The site on this Micromonosporaceae response regulator posed a problem of mixed chemistry. Acidic and basic side chains lay close together, among loop backbone groups and exposed hydrophobic residues, so a partner for one charge risked approaching another of its own sign. The binder was a 123-residue nanobody. All structures and outcomes here were computed, so every effect on binding is a prediction.

Target sequence: MALIMVVDDDVDVRDLIELTLRTDGHDVLSANDAPEALTAMRENQPDLLVTDQMMPGMTGLELIRAMREDHTIAEIPVILLTGADKHRDLFSVDRWLEKPFSPARLRSHVQALLNRSASHRS

Starting nanobody: QVQLVESGGGLVQAGGSLRLSCAASGRTLSSNSVGWFRQAPGKERESVAAIRGSRGITHYADSVKGRFTISRDNSKNTVYLQMNSLKPEDTAVYYCAAPRSPYLMGESDFAYWGQGTQVTVSS

Predicted starting complex, target first:
Amino acid sequence: MALIMVVDDDVDVRDLIELTLRTDGHDVLSANDAPEALTAMRENQPDLLVTDQMMPGMTGLELIRAMREDHTIAEIPVILLTGADKHRDLFSVDRWLEKPFSPARLRSHVQALLNRSASHRS
Amino acid sequence: QVQLVESGGGLVQAGGSLRLSCAASGRTLSSNSVGWFRQAPGKERESVAAIRGSRGITHYADSVKGRFTISRDNSKNTVYLQMNSLKPEDTAVYYCAAPRSPYLMGESDFAYWGQGTQVTVSS
């Protein structure tokens, strides 16, 4: 079980992600935009961020940068929902999830980032 | 002052393996980030692999995923890049780098760079 922050201005996508994660036994925080998400993350210290890239005002990448400038939340792993190849920003995002995505793909990325027990063996 | 020193480069036949090391001084790597980059002659520097933060979250370029493994030994303040199944197109100078701010991993955030180690993969 983990606490997961979900940020997307599209209520239908946000609701689908929330349902998927709650079905797996996680608690979910939701936000419509990046400022709301930053406030919630600072207060609640979630274990994982799932954010859309294309949001009004502040983009997902701008949210990630702001998060990482705050040492209290900087370590939170991030999944970015996008349809774009981000070669220039390869290291800025811990996992990229291309839209459209299945619930299974979302679960797989979430599990990979929440799994801290196994070292990455060669 | 943060200093990074790469070692472990050399000449190897295609299909072979090398392990690169990035030893750090002036900064503890256990809760910080290190990226590996490479640059072949006449080409732009490209991202290869990175390890981020105290959780050690790893990143890999698609071209090396499954063949290269990044790891960290906190007791030696050193990051490693294990390179297996090497191909001639992996030939490059390999650099390790660290960001000025420990958690920022964008292209322009890497401020501390080693001098590089040559990897040459013969066919």
């Amino acid at each position: 079980m983990a606490l997961i922050m979900v940020v997307d201005d599209d209520v239908d996508v946000r609701d689908l992600i929330e349902l998927t994660l709650r079905t797996d036994g996680h608690d979910v925080l939701s936000a419509n935009d990046a400022p709301e998400a930053l406030t919630a993350m600072r207060e609640n210290q979630p274990d994982l961020l799932v954010t859309d890239q294309m949001m009004p005002g502040m983009t997902g990448l701008e949210l990630i940068r702001a998060m990482r400038e705050d040492h209290t939340i900087a370590e939170i792993p991030v999944i970015l929902l996008t349809g774009a190849d981000k070669h220039r920003d390869l290291f800025s995002v811990d996992r990229w999830l291309e839209k459209p995505f299945s619930p299974a793909r979302l679960r797989s990325h979430v599990q990979a980032l929440l799994n801290r027990s196994a070292s990455h063996r060669s | 002052q943060v200093q990074l020193v790469e070692s472990g480069g050399g000449l190897v036949q295609a299909g072979g393996s090398l392990r690169l090391s990035c030893a750090a001084s002036g900064r503890t790597l256990s809760s910080n980030s290190v990226g590996w980059f490479r640059q072949a002659p006449g080409k732009e520097r490209e991202s290869v692999a990175a390890i981020r933060g105290s959780r050690g979250i790893t990143h890999y370029a698609d071209s090396v995923k499954g063949r290269f493994t990044i790891s960290r030994d906190n007791s030696k303040n050193t990051v490693y890049l294990q390179m297996n199944s090497l191909k001639p197109e992996d030939t490059a100078v390999y650099y390790c780098a660290a960001p000025r701010s420990p958690y920022l991993m964008g292209e322009s955030d890497f401020a501390y760079w080693g001098q590089g180690t040559q990897v040459t993969v013969s066919s």

Numbering runs sequentially along each chain and follows no antibody scheme. In the starting model, the binder's CDR2 lay along target E75, P77 and D94, while CDR3 reached the helix carrying target R65, R68 and E69. Framework and loop residues together surrounded target F91. Each design was made from the best one so far, called the baseline, and compared with it.

The first design combined R52K, G53S and S54T in CDR2, and its predicted affinity fell below the baseline's. Binder R52 had packed against target R68 despite their like charge, formed a salt bridge with target D94, and hydrogen-bonded to the backbone of target A74 and I76. Lysine kept the salt bridge but lost the packing and backbone bonds, plausibly because an amine cannot match the reach of a flat guanidinium group. Binder T54 also lacked the serine's hydrogen bonds to target E75, and S53 made no lasting contact, so the cause may have been shared.

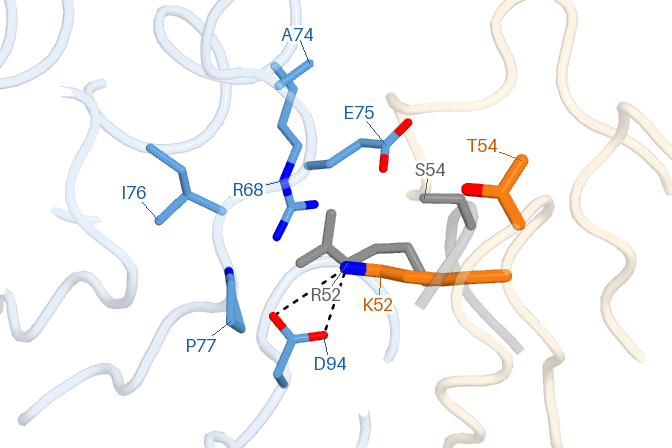
R52K and S54T beside target R68, A74, E75, I76 and D94, with old side chains gray, new ones orange and target residues blue. The close-ups each come from a single predicted structure, whose polar contacts are dashed; some don't hold up in repeat predictions, and the text doesn't count them.

Introducing S31H, H59Y and L104E, one in each CDR, sharply lowered predicted affinity. Binder S31 had only grazed target E75, but H59 had bonded to target V93 and D94, and L104 had rested on target R65, R68 and E69. The variant could not be placed reliably on the target, leaving its new contacts unknown.

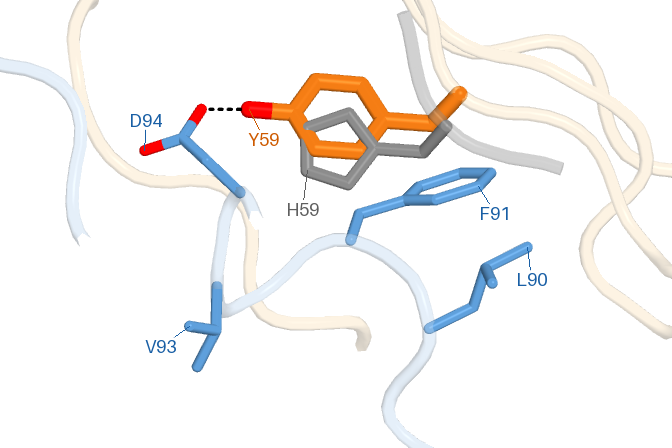
H59Y with target L90, F91, V93 and D94.

Variant G53M with I57G behaved in the model as a much weaker binder. Binder I57 had covered target P77 and D94, whereas glycine merely brushed target R116, and M53 found no stable partner. Binder R52 and S54 also lost some of their hydrogen bonds. Removing the branched side chain may have loosened CDR2, although the methionine could have contributed.

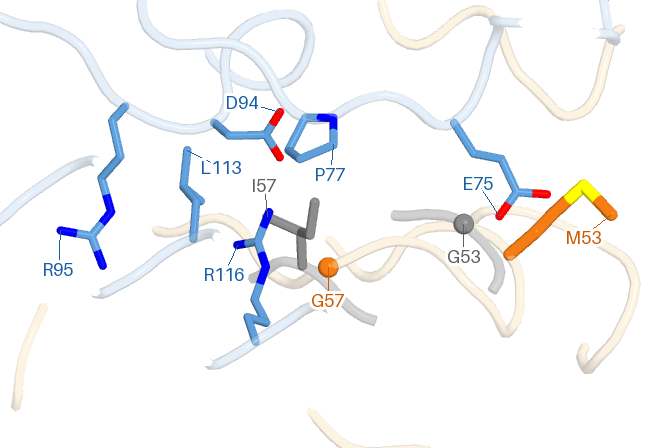
I57G and G53M near target E75, P77, D94 and R116.

The predicted effect of Y103F with D109F in CDR3 was much weaker binding. Binder F103 still lay on target A74 and E75 but left target R68. Binder F109 packed against target R65 where aspartate had formed a salt bridge, and L104 lost its contact with that arginine. A phenyl ring was probably a poor exchange for the charge pair, but neither substitution was tested alone.

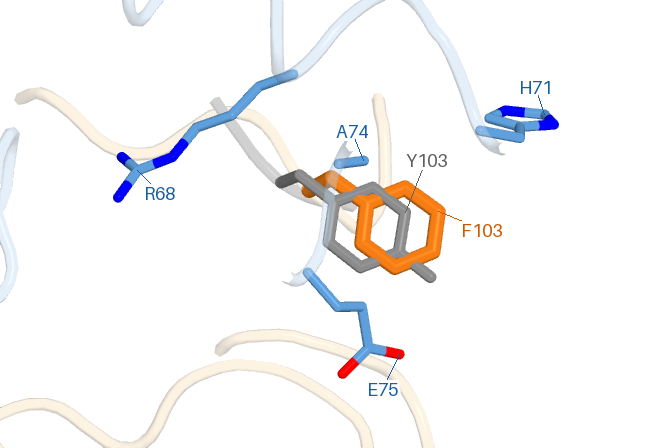
Y103F with target R68, H71, A74 and E75.

I read R55G, I57S and S101N together as a large loss for predicted binding. Binder R55 and I57 had both leaned on target P77, while S101 had no regular partner. No dependable complex emerged, perhaps because glycine and serine offered too little surface to cover the proline ring.

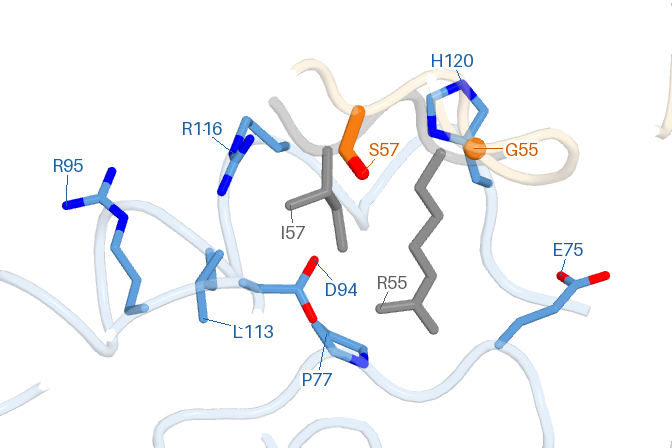
R55G and I57S near target E75, P77, D94 and R116.

With R52P, S54Y and L104Y, computed affinity dropped far below the baseline's. The variant had no credible bound position. Proline could supply none of binder R52's polar bonds, and bulky rings replaced both the serine bonded to target E75 and the leucine on the target helix. Any of these could have mattered.

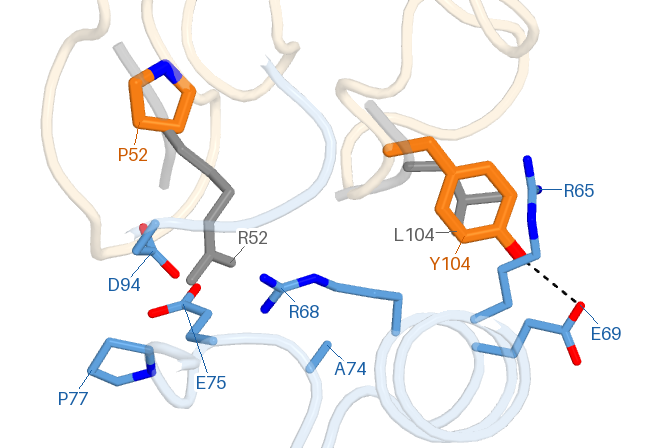
L104Y and R52P among target R65, R68, E69, A74, E75 and D94.

Introducing R55N and M105H greatly reduced predicted affinity. Binder N55 traded packing on target P77 for hydrogen bonds with target E75 and H120. Binder residue 105 moved from target F91 to target R68, which lost its packing with binder R52 and Y103. The new polar contacts apparently did not make up for that rearrangement.

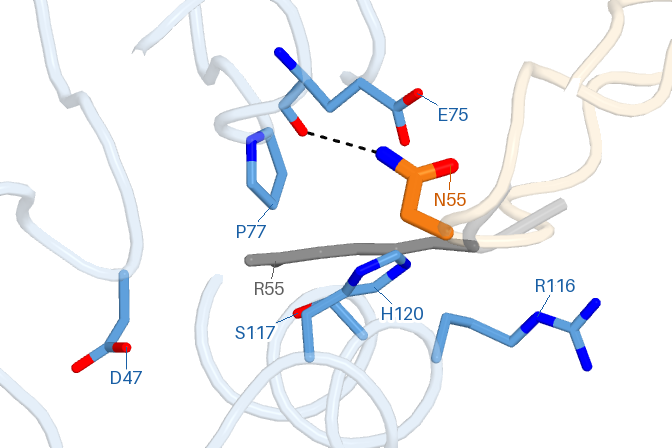
R55N near target E75, P77, R116 and H120.

Variant H59S behaved as an improved binder in the model and became the baseline. Histidine had packed on target F91 and D94 and hydrogen-bonded to D94 and the V93 backbone, while serine only skimmed those residues. The contacts did not explain the gain. The imidazole may have fitted awkwardly, and its hydrogen bonds were evidently dispensable.

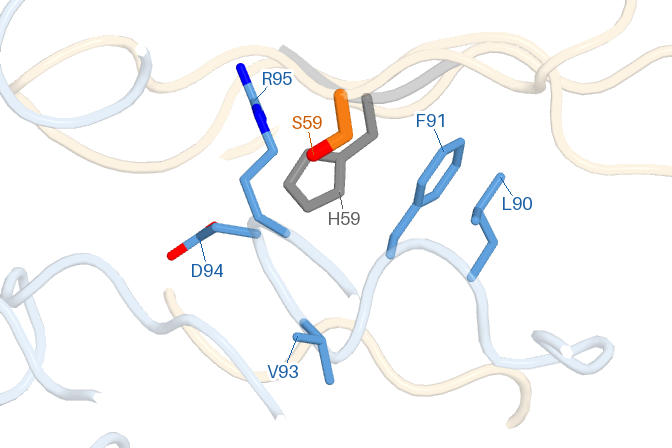
H59S with target L90, F91, V93, D94 and R95.

The predicted effect of S101N with L104Q was stronger binding, and both were carried forward. Binder N101 came only lightly against target R68. Binder L104 had offered packing alone to target R65, R68 and E69, whereas glutamine stayed against R65 and added a hydrogen bond to its backbone. A neutral amide seemed well suited to a helix bearing both charges, though the improvement belonged to the pair.

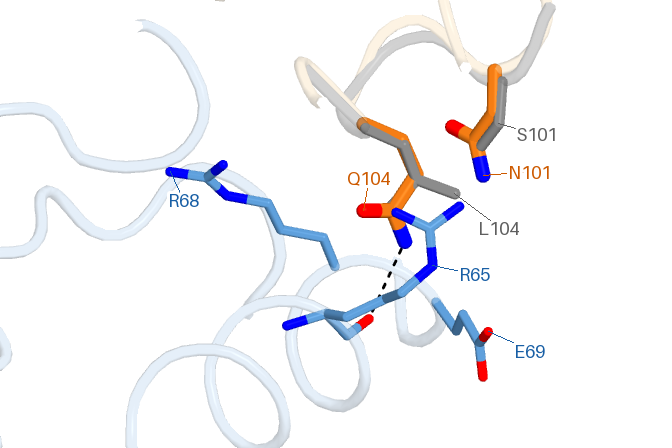
L104Q and S101N beside target R65, R68 and E69.

I read G56A, S59I and E107K together as a gain for predicted binding, and all three entered the baseline. Binder I59 packed on target L90, F91 and D94, where serine had made glancing contacts at most. In the preceding model, binder E107 had sat close to the like charge of target D89, and lysine removed that mismatch while keeping the backbone hydrogen bond. Binder A56 just reached target R116, and G106 lost its bond to target S92. Better nonpolar packing and reduced repulsion were both plausible causes.

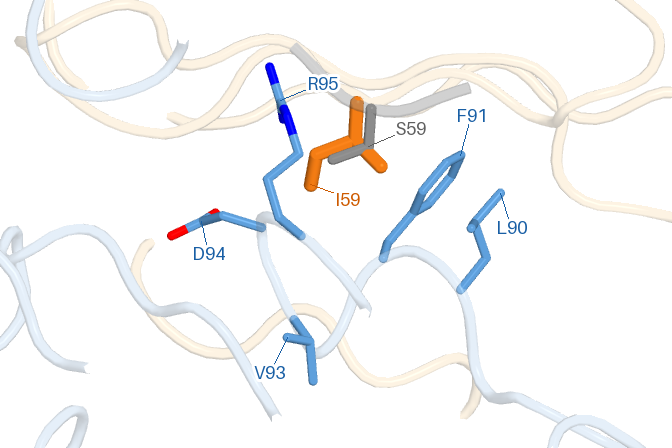
S59I with target L90, F91, V93, D94 and R95.

For G53E, Y103D and F110R, predicted affinity was far below the baseline's. The model settled on no trustworthy arrangement. Binder G53 and Y103 had both bordered target E75, so two acids there may have been repelled. Arginine also replaced the aromatic ring that binder F110 had laid against target F91.

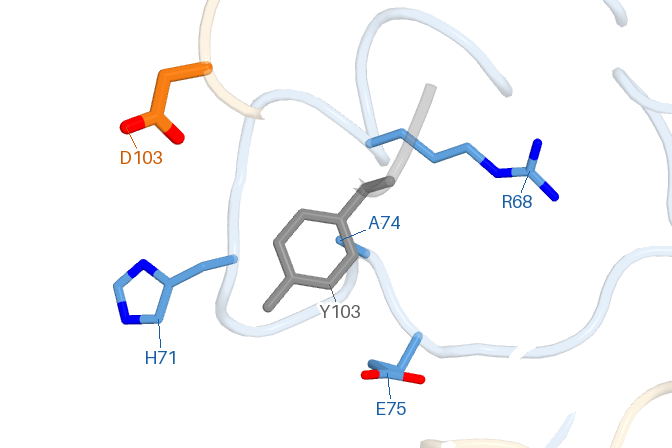
Y103D, laid onto the earlier design's pose, with target R68, H71, A74 and E75.

Introducing G35D, R52N and F110D severely lowered predicted affinity. Binder G35 had been at the edge of target F91 and F110 directly against it, so the substitutions risked burying carboxylates beside a hydrophobic ring. Asparagine also lacked binder R52's length and charge. Without a reliable modeled complex, these explanations remained conjecture.

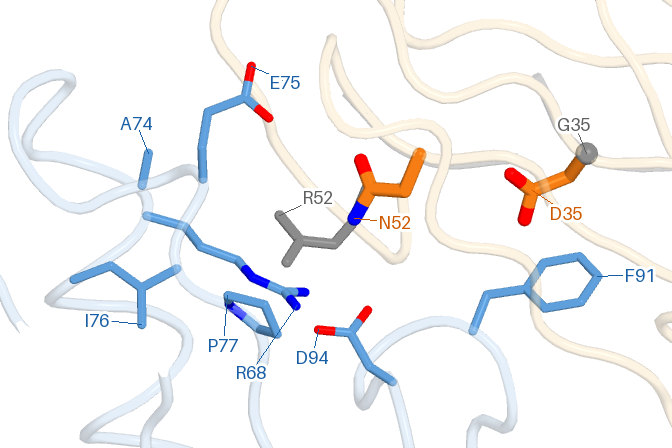
R52N and G35D, laid onto the earlier design's pose, near target R68, A74, I76, F91 and D94.

Variant R52S behaved as a badly compromised binder in the model. Serine made a hydrogen bond to target E75 but gave up the salt bridge to target D94, the backbone bonds to target A74 and I76, and the packing on target R68. This single substitution isolated the arginine's value. Tying two target loops together apparently outweighed the cost of sitting near another positive charge.

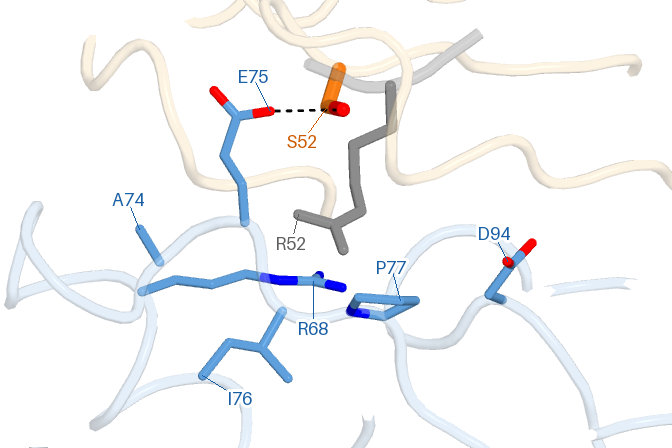
R52S with target R68, A74, E75, I76 and D94.

The predicted effect of I57G with Y103R was far weaker binding. Glycine again uncovered target P77 and D94. Binder R103 kept the tyrosine's packing on target R68, H71 and A74 but not E75, and binder Q104 lost the packing it had by then gained on target R68. The repeated loss with I57G pointed toward the isoleucine, although a second substitution accompanied it each time.

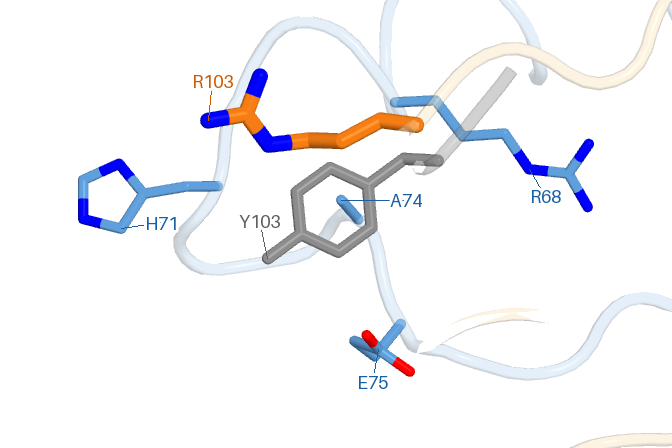
Y103R with target R68, H71, A74 and E75.

I read R52Y, N101K and G106N as a heavy loss for predicted binding. Their contacts could not be modeled with confidence. Tyrosine could not reproduce binder R52's salt bridge to target D94, which may have been enough. Binder N101 had only skirted target R68 and E69, as G106 had target D89 and S92.

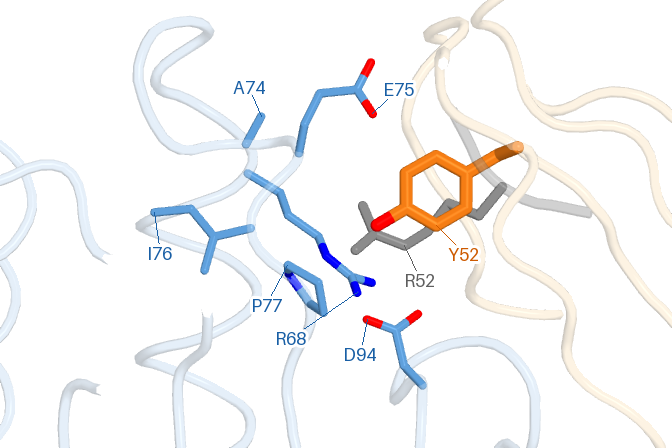
R52Y, laid onto the earlier design's pose, with target R68, A74, I76 and D94.

With M105Y, computed affinity diminished relative to the baseline. Tyrosine kept the methionine's contact with target F91 and added packing on target R68. However, binder R52 left target R68, and its backbone partners switched from target A74 and I76 to F91 and V93. The ring seemed to displace the arginine, echoing the design with M105H, in which residue 105 also took over the contact with target R68.

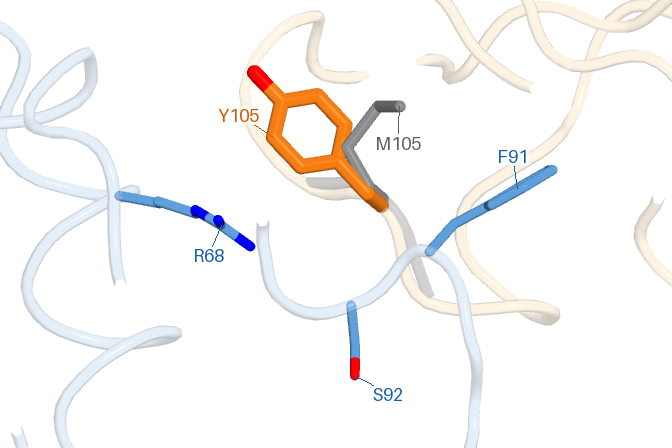
M105Y with target R68, F91 and S92.

Introducing Y103A left predicted affinity about the same, and the baseline was kept. Tyrosine had spread across target R68, H71, A74 and E75, while alanine packed only on R68. That broad contact therefore seemed to contribute little net binding in the model. Simple loss of the tyrosine was thus an unlikely explanation for the earlier declines involving this position, which could have come from the replacement residues or their companion substitutions.

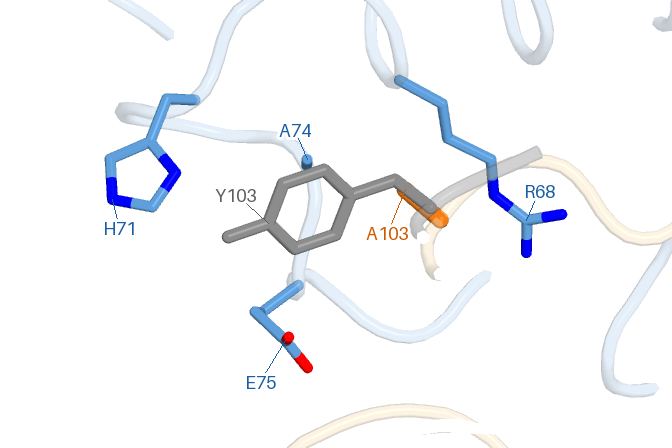
Y103A with target R68, H71, A74 and E75.

The best design overall was the tenth, which differed from the start by G56A, H59I, S101N, L104Q and E107K. It was predicted to bind far better than the starting nanobody, with a confidently modeled interface in which binder Q104 also hydrogen-bonded to target E69 and binder R55 rested on target R116.

Final nanobody: QVQLVESGGGLVQAGGSLRLSCAASGRTLSSNSVGWFRQAPGKERESVAAIRGSRAITIYADSVKGRFTISRDNSKNTVYLQMNSLKPEDTAVYYCAAPRNPYQMGKSDFAYWGQGTQVTVSS

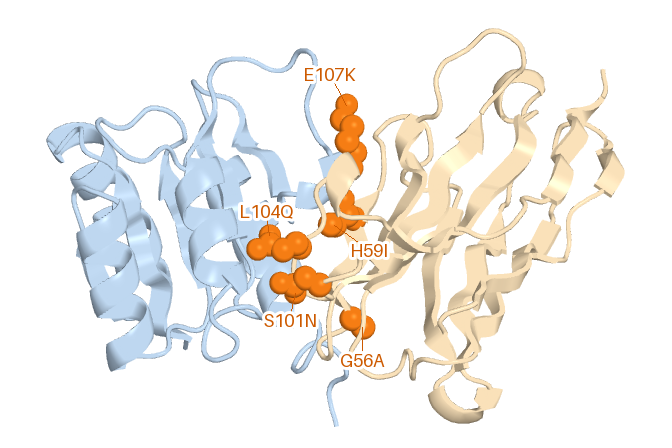
The whole final complex, with the target pale blue, the binder pale orange and side chains that differ from the start as orange spheres.

For this target, the predictions favored above all an arginine at binder position 52, linking target D94 to the backbone of A74 and I76. They also favored a largely nonpolar enclosure for target F91, formed by binder F37, S47, A50, I59, M105 and F110, with flexible methionine preferred to a ring at 105. Support from combined substitutions was less direct. It favored binder I57 over target P77, a small hydroxyl at 54 for target E75, a neutral amide at 104 and an acid at 109 for target R65, and lysine at 107 near target D89. Binder position 103 tolerated alanine. The predictions argued against replacing binder R52 or crowding it from position 105 and, more tentatively, against shrinking binder I57, placing charges against target F91, or bringing acids up to target E75.